# Reading substitutions in a minibinder against a copepod thiol reductase

A phenylalanine projects from an acidic helix of the target, beside a β-strand whose backbone is open to pairing. The protein is gamma-interferon-inducible lysosomal thiol reductase isoform X3 from Eurytemora carolleeae, possibly just one domain of it. Structures and effects alike are computed, not measured, and each outcome comes from comparing modelled interfaces.

Target: MKQFILFSSFLLVGTSTCSAQDAPVEISVYYESLCPDSVEFIVVELDPVFKLFGDAINVQFKPYGIAETTGEEGSWEFTCQHGPNECYGNMMHACLINLVPEQGDIVPLIDCIMSKSPASIATAELCMGRITNPVDIALVEECILVDGSSLLYIS

Starting minibinder: VIIVIRSKSSSNKKFKELVKLILKRLERLPKKKGGKRRKIYDKELQKLLNPGDGDEEVEVIIFLLPPGKKPRSLKSLPNASVYVIIRRRRRQ

Modelled complex:
């Protein structure tokens, strides 16, 4: 019996190498949920770019604000430029990013939320209906209460 | 808003296309607050977008900032709503 698997792999390696010479381009977006410039970039500028580039880019959302971190691990406090509701929104976004790992889902999800009501859990639930692999909003609510500040801190 | 675009190769065609497209779109943004137009500091950018000899790891950092919110590294630059910083590391 020929090493049939070896011929198959000759195979895949030999023919595919020239198409995979470069790693995807990394794009990180550091933003605040209620910042008008953040809304404008994500909704207007990023969405067309993501649709054009597809798998050639990896998108990382980094919800962040001007944060003054106080307290201890697991109990961080944040001061957000647009008030406490922005801090809630930033934690909600951090939870969504953690719970929705596929960028084909998270990019349209954040886009939808930012275009409507960026710090609204009801808006996050509405926008979940637009993605392929939605997550139960109850899991997002639990994440905000339990892990939200820790996830926001590391982003 | 801070946008960081990173590639392991400065000659990556998709990287150059992405940077070019994002900066072009940001140039189009209408002025909203203050009287200053958005500006892109582009001497290093022109080198990046044109074909070059070296191949480097590269990072483009775009700051979309209101006036008076400049980080220390930008303090010597004129006031603008857009700043572009380019960092390069040689691959060994």
């Amino acid at each position: 019996m020929k090493q049939f698997i070896l011929f198959s792999s000759f195979l895949l390696v030999g023919t595919s190498t020239c198409s995979a010479q470069d790693a995807p381009v990394e794009i990180s977006v550091y933003y605040e949920s209620l910042c008008p410039d953040s809304v404008e970039f994500i909704v207007v500028e990023l969405d067309p770019v993501f649709k054009l580039f597809g798998d050639a880019i990896n998108v990382q959302f980094k919800p962040y604000g001007i944060a003054e971190t106080t307290g201890e691990e697991g109990s961080w406090e944040f001061t957000c430029q647009h008030g406490p509701n922005e801090c809630y929104g930033n934690m909600m976004h951090a939870c969504l990013i953690n719970l929705v790992p596929e960028q084909g889902d998270i990019v349209p999800l954040i886009d939808c939320i930012m275009s409507k009501s960026p710090a609204s859990i009801a808006t996050a639930e509405l926008c979940m209906g637009r993605i392929t692999n939605p997550v139960d909003i109850a899991l997002v609510e639990e994440c905000i209460l339990v892990d939200g500040s820790s996830l926001l801190y590391i982003s | 808003v801070i946008i960081v675009i990173r590639s392991k190769s400065s000659s990556n065609k998709k990287f150059k296309e992405l940077v070019k497209l994002i900066l072009k779109r940001l140039e189009r943004l209408p002025k909203k607050k203050g009287g200053k137009r958005r500006k892109i500091y582009d001497k290093e950018l022109q080198k990046l977008l044109n074909p070059g000899d070296g191949d480097e790891e590269v990072e483009v950092i775009i700051f979309l900032l209101p006036p008076g919110k400049k980080p220390r590294s930008l303090k010597s630059l004129p006031n603008a709503s857009v700043y572009v910083i380019i960092r390069r590391r040689r691959r060994q």

The 92-residue binder pairs its first strand with target E26, S28 and Y30, and lays its first helix across target F41, V49 and F53. Every substitution is in the binder, and each mutant is compared with the parent sequence, the best design so far.

## N12D + D55G + L64F + A80V

What comes of changing three loop residues and one in the third strand?

Prediction: The set is predicted to be harmless, with about the same affinity, and is not kept. Binder D12 leaves target D22, plausibly through charge repulsion, and grazes target V25. Binder F64 gains target D37 and E40, while binder V1 loses target D37 and S38, so gains may offset losses. Positions 55 and 80 make no steady contact.

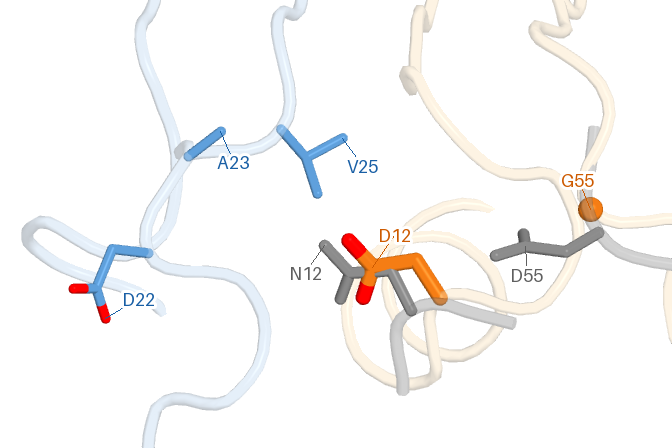
N12D and D55G are shown with target D22, A23 and V25, with old side chains gray, new ones orange and target residues blue. Only one of the repeated predictions is pictured each time, with dashes for its possible hydrogen bonds; only those that persist from model to model count as bonds in the text.

## V1K + I3V + V4I

How does the first strand respond to these substitutions?

Prediction: Predicted affinity falls sharply. Binder K1 keeps target D37 and S38 and adds F41, while binder V3 and I4 retain their partners. The contacts do not explain the drop, though lysine forms no salt bridge despite its acidic neighbor.

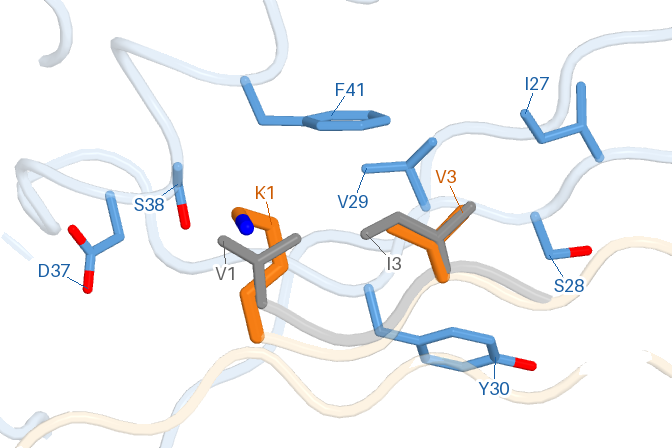
V1K and I3V are shown with target I27, V29, D37, S38 and F41.

## V1M + L21E + L29M + K32R

What follows from two methionines, a glutamate and an arginine?

Prediction: Predicted affinity rises, and this mutant becomes the parent sequence. Binder M1 trades target D37 for V29 and F41. Binder M29 spreads over target D37, E40, F41 and E45, where leucine met only E40. Binder E21 moves from target V49 to L52 and F53, and R32 makes no steady contact. Unchanged binder I22 gains target I27, F41 and V49, although binder R25 loses a hydrogen bond to the target V44 backbone. Flexible nonpolar chains gathering around target F41 may explain the gain, but no substitution is isolated.

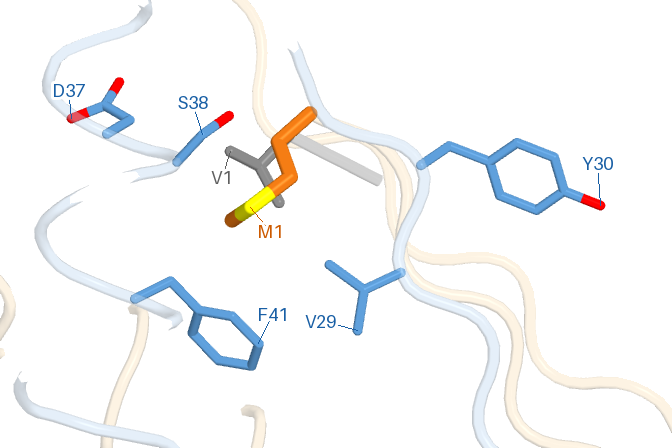
V1M is shown with target V29, Y30, D37, S38 and F41.

## M1Y + F15Y + L18M + R25Y

How do three tyrosines and a methionine fare?

Prediction: The combination is computed to be strongly unfavorable. Binder Y1 loses target V29 and S38, Y15 stays on target V25, and M18 exchanges target F53 for I27 and V49. Binder Y25 hydrogen-bonds to the target F41 backbone but gives up the salt bridge to target E45, which now lies near the like charge of binder E21. That electrostatic change may contribute.

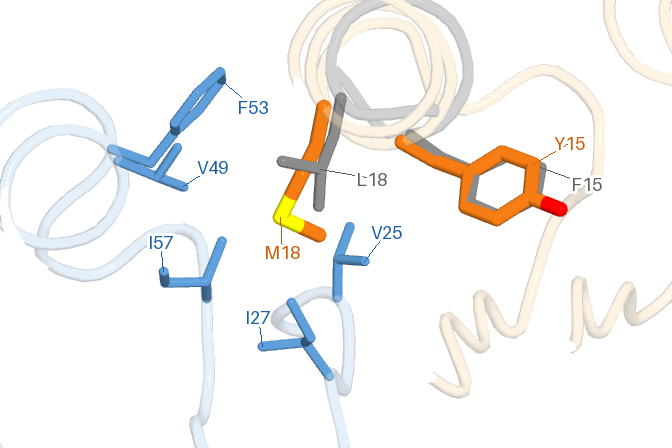
L18M and F15Y are shown with target V25, I27, V49, F53 and I57, the old binder laid onto the new pose.

## M1V + L18F + K39D

What happens when valine returns to position 1 alongside two other changes?

Prediction: Predicted affinity decreases. Binder V1 cannot reach target V29 or F41 as methionine does. Binder F18 gains target I27 and V49 but loses V25, and binder I22 leaves target I27, perhaps crowded by the ring. Position 39 stays off the interface.

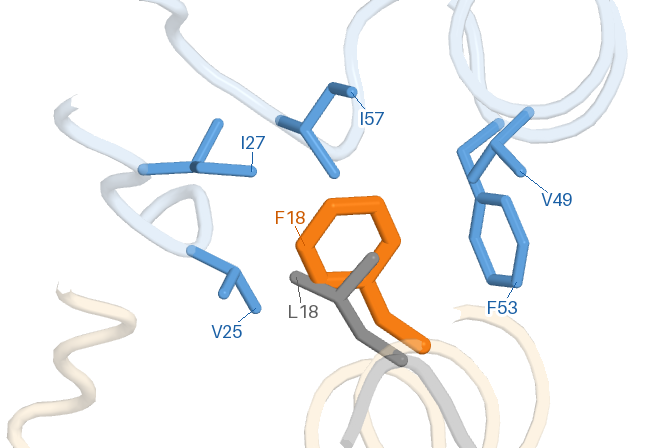
L18F is shown with target V25, I27, V49, F53 and I57.

## L18M + R25E + M29Y + R38N

What does this set do to the first helix and the loop after it?

Prediction: It is predicted to be harmful. Binder M18 adds target I27 and V49, but E25 puts a negative charge against target E45, and N38 loses arginine's salt bridge to target D37. Binder Y29 only brushes target E40. Weaker charge pairing and lost packing probably outweigh the additions.

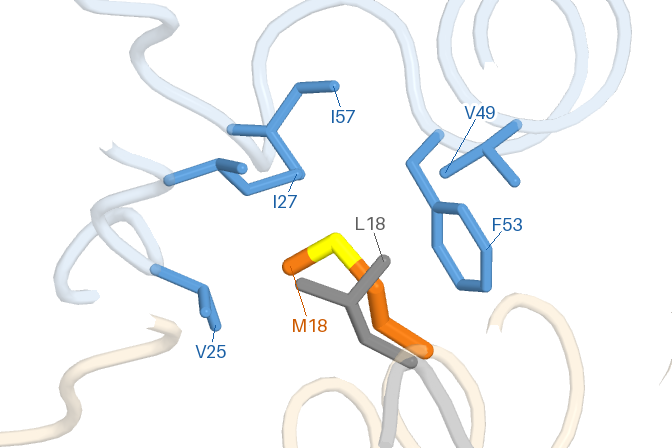
L18M is shown with target V25, I27, V49, F53 and I57.

## R6L + N12A + L64H

What is the effect of changing two strands and a loop together?

Prediction: Predicted affinity falls steeply, and the binder cannot be placed reliably. In the parent sequence, binder R6 pairs with the target E26 backbone and hydrogen-bonds to target S28, N12 skims the target near D22, and L64 rests on target D37. Leucine cannot make arginine's side-chain hydrogen bonds, but the cause remains uncertain.

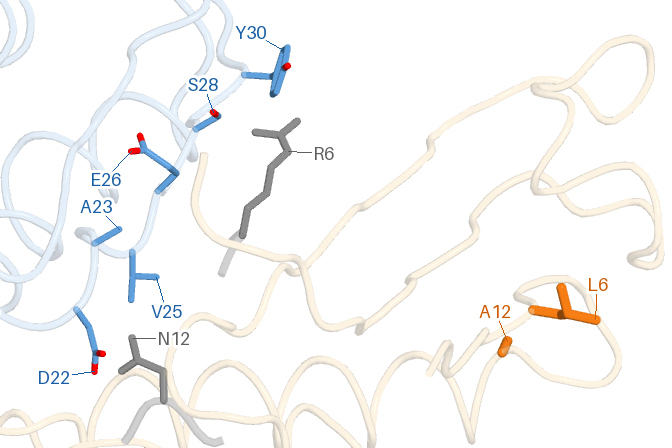
R6L and N12A are shown with target D22, A23, V25, E26 and S28, the mutant laid onto the earlier pose.

## R6F + K14E + I22H + R38M

How does the binder respond when three basic residues and an isoleucine change?

Prediction: The change is computed to be very unfavorable, with no trustworthy binding geometry. Binder R6 is replaced again, K14 over target F53 and A56 reverses charge, and R38's salt bridge becomes impossible. Polar histidine may also suit the greasy surface of target I27, F41 and V49 less well than binder I22 does.

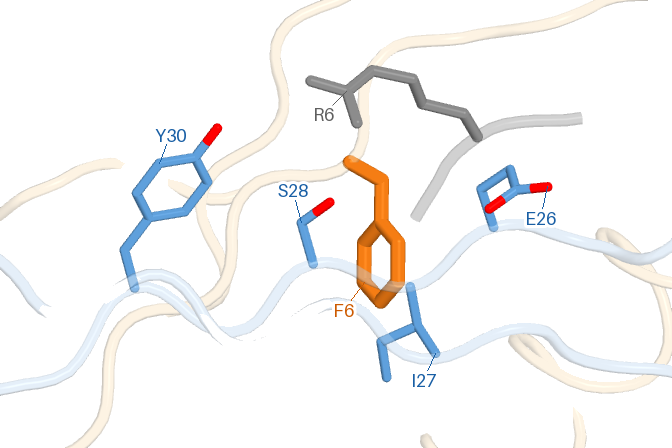
R6F is shown with target E26, I27, S28 and Y30, the mutant laid onto the earlier pose.

## M1H + N12Y + E17M

What do histidine, tyrosine and methionine bring to these positions?

Prediction: A large decrease in predicted affinity results. Binder H1 hydrogen-bonds to target S38 but loses V29 and F41. Binder Y12 settles against target V25, and M17 keeps target F53, which binder K14 leaves. The new hydrogen bond seems a poor trade for nonpolar packing.

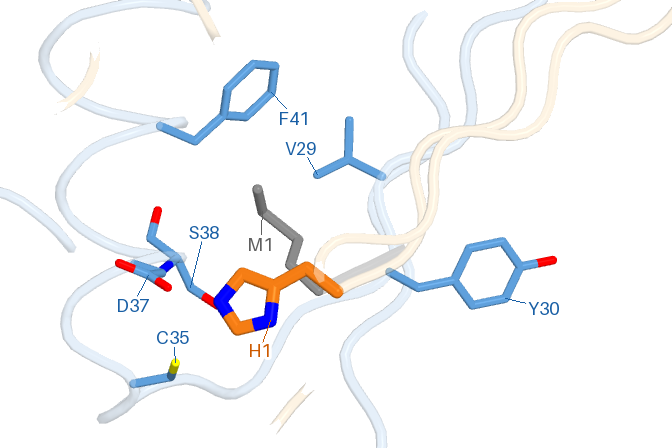
M1H is shown with target V29, D37, S38 and F41.

## I2A + I5F + R25V + M29Y

How does a mixture of smaller and larger side chains perform?

Prediction: It is predicted to be very harmful. The pose shifts, though binder A2 and F5 keep target Y30 and I27, respectively. Binder V25 cannot form a salt bridge with target E45, and Y29 retains only a glancing contact with target D37. Binder M1 and I3 lose target V29 and I27, suggesting a less snug strand.

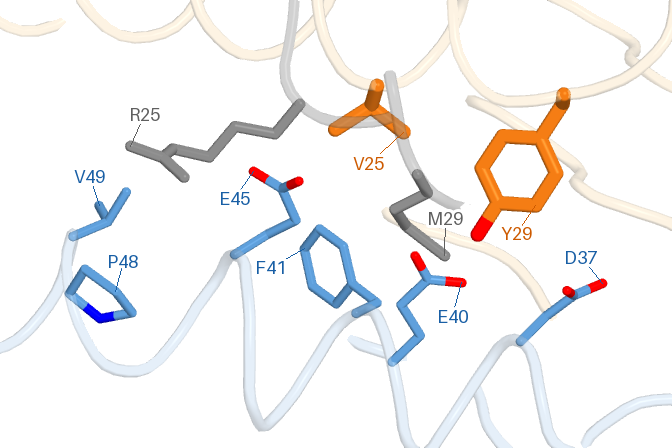
R25V and M29Y are shown with target D37, E40, F41, E45, P48 and V49.

## M1F + R25I + L26Q

What follows from an N-terminal ring and two changes in the helix?

Prediction: Predicted affinity decreases greatly. Binder F1 still reaches target V29 and F41, but polar Q26 abandons leucine's contact with target F41, and binder M29 loses it too. Binder I25 touches that ring but forfeits the salt bridge to target E45, which binder R28 takes over. Disturbed packing around target F41 is a plausible cause.

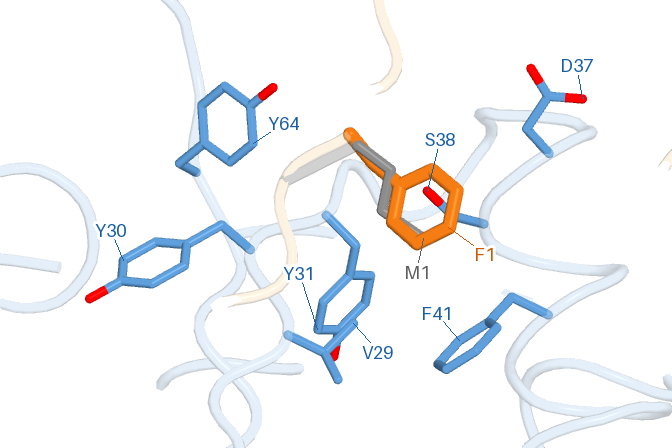
M1F is shown with target V29, D37, S38 and F41.

## I3M + L26M + M29I + L64R

What do three nonpolar exchanges and a new arginine do?

Prediction: They are computed to be unfavorable. Binder M3 adds target V29 and M26 keeps target F41, but I29 loses target D37 and R64 hardly meets it. Binder R38's salt bridge to target D37 also goes, and binder I22 leaves target F41. Staying nonpolar may not suffice when shape changes.

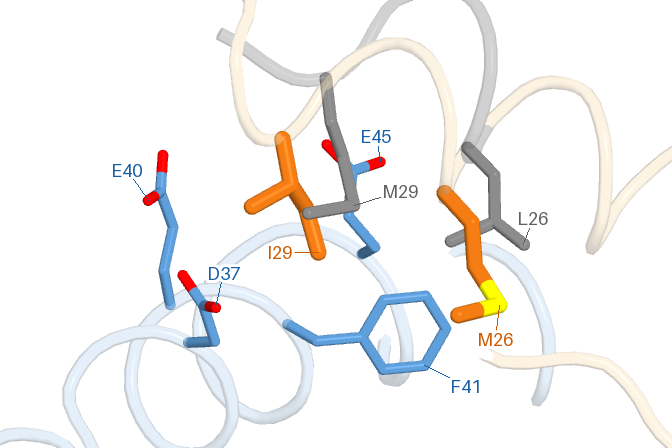
M29I and L26M are shown with target D37, E40, F41 and E45, the old binder laid onto the new pose.

## I5E + R6H + R25Q + L64T

How do four polar replacements fare?

Prediction: Predicted affinity falls a long way, and the modelled placement is unreliable. Binder E5 would bring a charge to nonpolar target I27, and Q25 cannot form arginine's salt bridge to target E45. Binder R6 and L64 also give way at target S28 and D37, so the blame cannot be assigned.

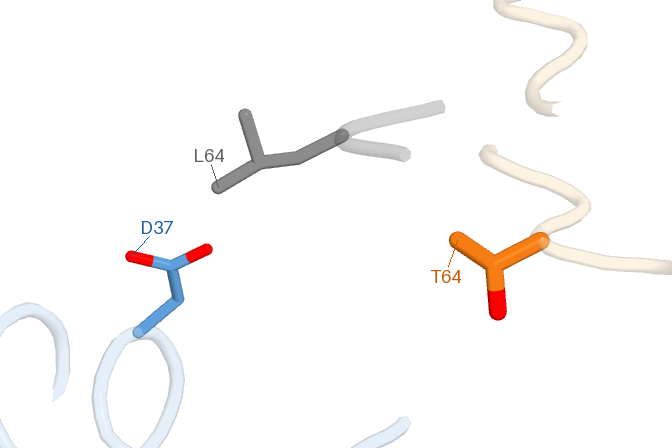
L64T is shown with target D37, the mutant laid onto the earlier pose.

## I2L + V4T + M29A + R38Y

What happens when the first strand and the loop beyond the helix change together?

Prediction: The mutant is computed to be unfavorable. Binder L2 and T4 preserve backbone pairing, though T4 loses packing on target Y30. Binder A29 only grazes target E40 and E45, and Y38 leaves target D37. New salt bridges from binder R32 to target D37 and E40 apparently cannot replace the lost packing.

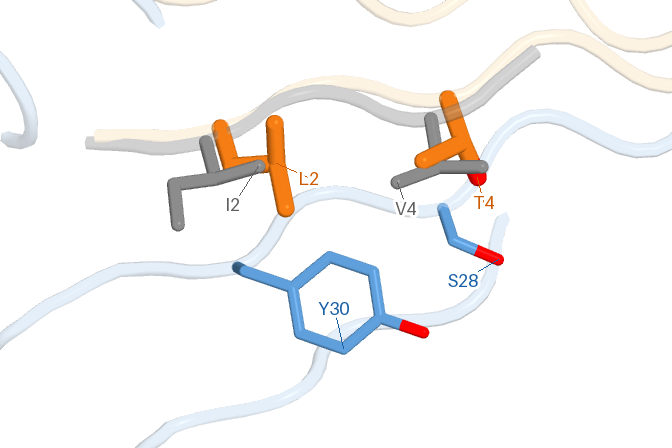
V4T and I2L are shown with target S28 and Y30.

## M1V + I2V + L18M

What do two valines and a methionine change?

Prediction: Predicted affinity falls. Binder V2 and M18 keep their partners, but V1 touches only target S38, and binder I22 loses target I27 and F41. Thinner coverage of that nonpolar surface may be responsible.

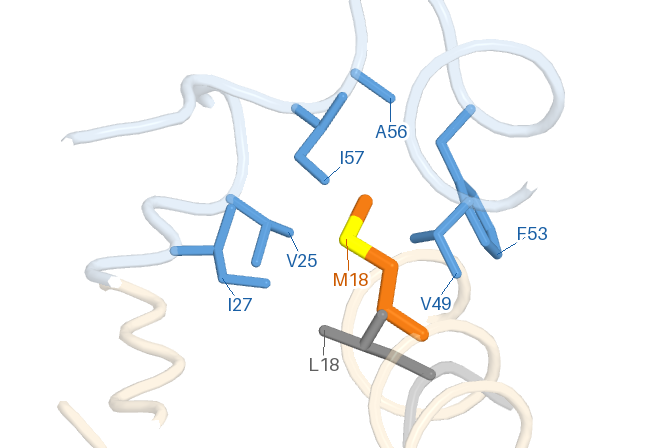
L18M is shown with target V25, F53 and I57.

## I3T + F15I + E17D + M29F

How does the interface take changes spread across strand, helix and loop?

Prediction: They are predicted to be severely harmful, and no dependable pose emerges. Binder T3 would bring a hydroxyl to target I27 and F41, while I15 and D17 shorten the reach toward target V25 and F53. Binder F29 replaces a flexible chain with a ring. Any of these could contribute.

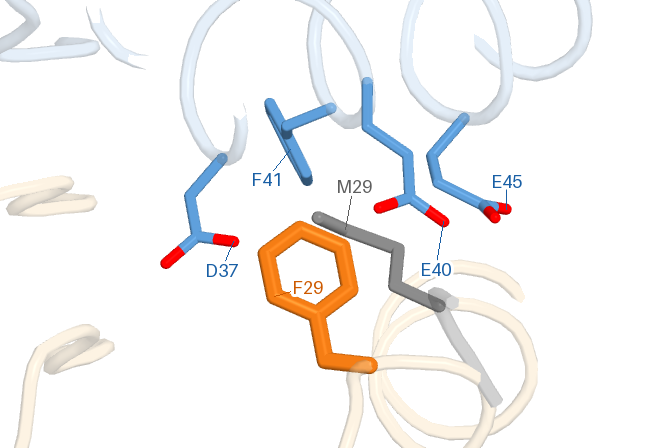
M29F is shown with target D37, E40, F41 and E45, the mutant laid onto the earlier pose.

## V4T + L64Y + S81N

What comes of threonine and tyrosine in strands, with asparagine in a loop?

Prediction: Predicted affinity increases, and this mutant becomes the parent sequence. Binder T4 keeps target S28 and Y30, Y64 keeps target D37, and N81 makes no steady contact. Binder M1 gains target D37 and R6 packs on target E26, while binder R38 loses its salt bridge. These modest changes do not clearly explain the gain. Threonine suits strands, but V4T also appears in an unfavorable mutant and cannot take the credit alone.

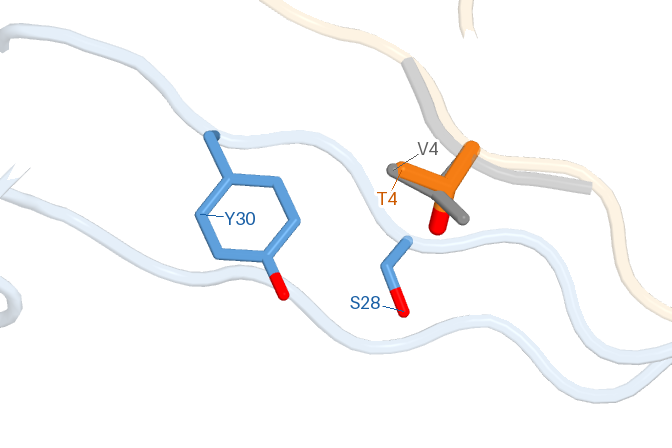
V4T is shown with target S28 and Y30.

## The resulting design

The best design carries V1M + V4T + L21E + L29M + K32R + L64Y + S81N. Its modelled interface is confident, and its predicted affinity is far above that of the start.

Final sequence: MIITIRSKSSSNKKFKELVKEILKRLERMPKRKGGKRRKIYDKELQKLLNPGDGDEEVEVIIFYLPPGKKPRSLKSLPNANVYVIIRRRRRQ

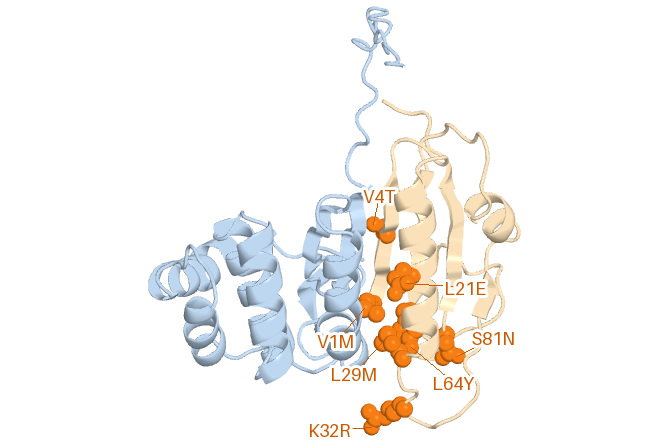
The whole final complex shows the target in pale blue, the binder in pale orange and side chains that differ from the start as orange spheres.

## What this target wants

The predictions favor a binder strand paired through positions 2, 4 and 6 with target Y30, S28 and E26, with nonpolar I3 and I5 against target I27. Around target F41 they favor flexible methionines at binder positions 1 and 29, supported by aliphatic I22 and L26. Binder F15 and L18 cover target V25, with L18 also reaching F53 and I57. Binder R25 supplies a positive partner for target E45, and tyrosine at binder position 64 is accommodated beside target D37. Binder R38's salt bridge appears dispensable.

Because substitutions come in groups, the cautions are inferences. The predictions argue against rings or short side chains at binder positions 1 and 29, polar residues at 3, 5, 22 and 26, and removing the charge at 25. They also favor keeping binder R6, since every mutant replacing it lacks a reliable pose.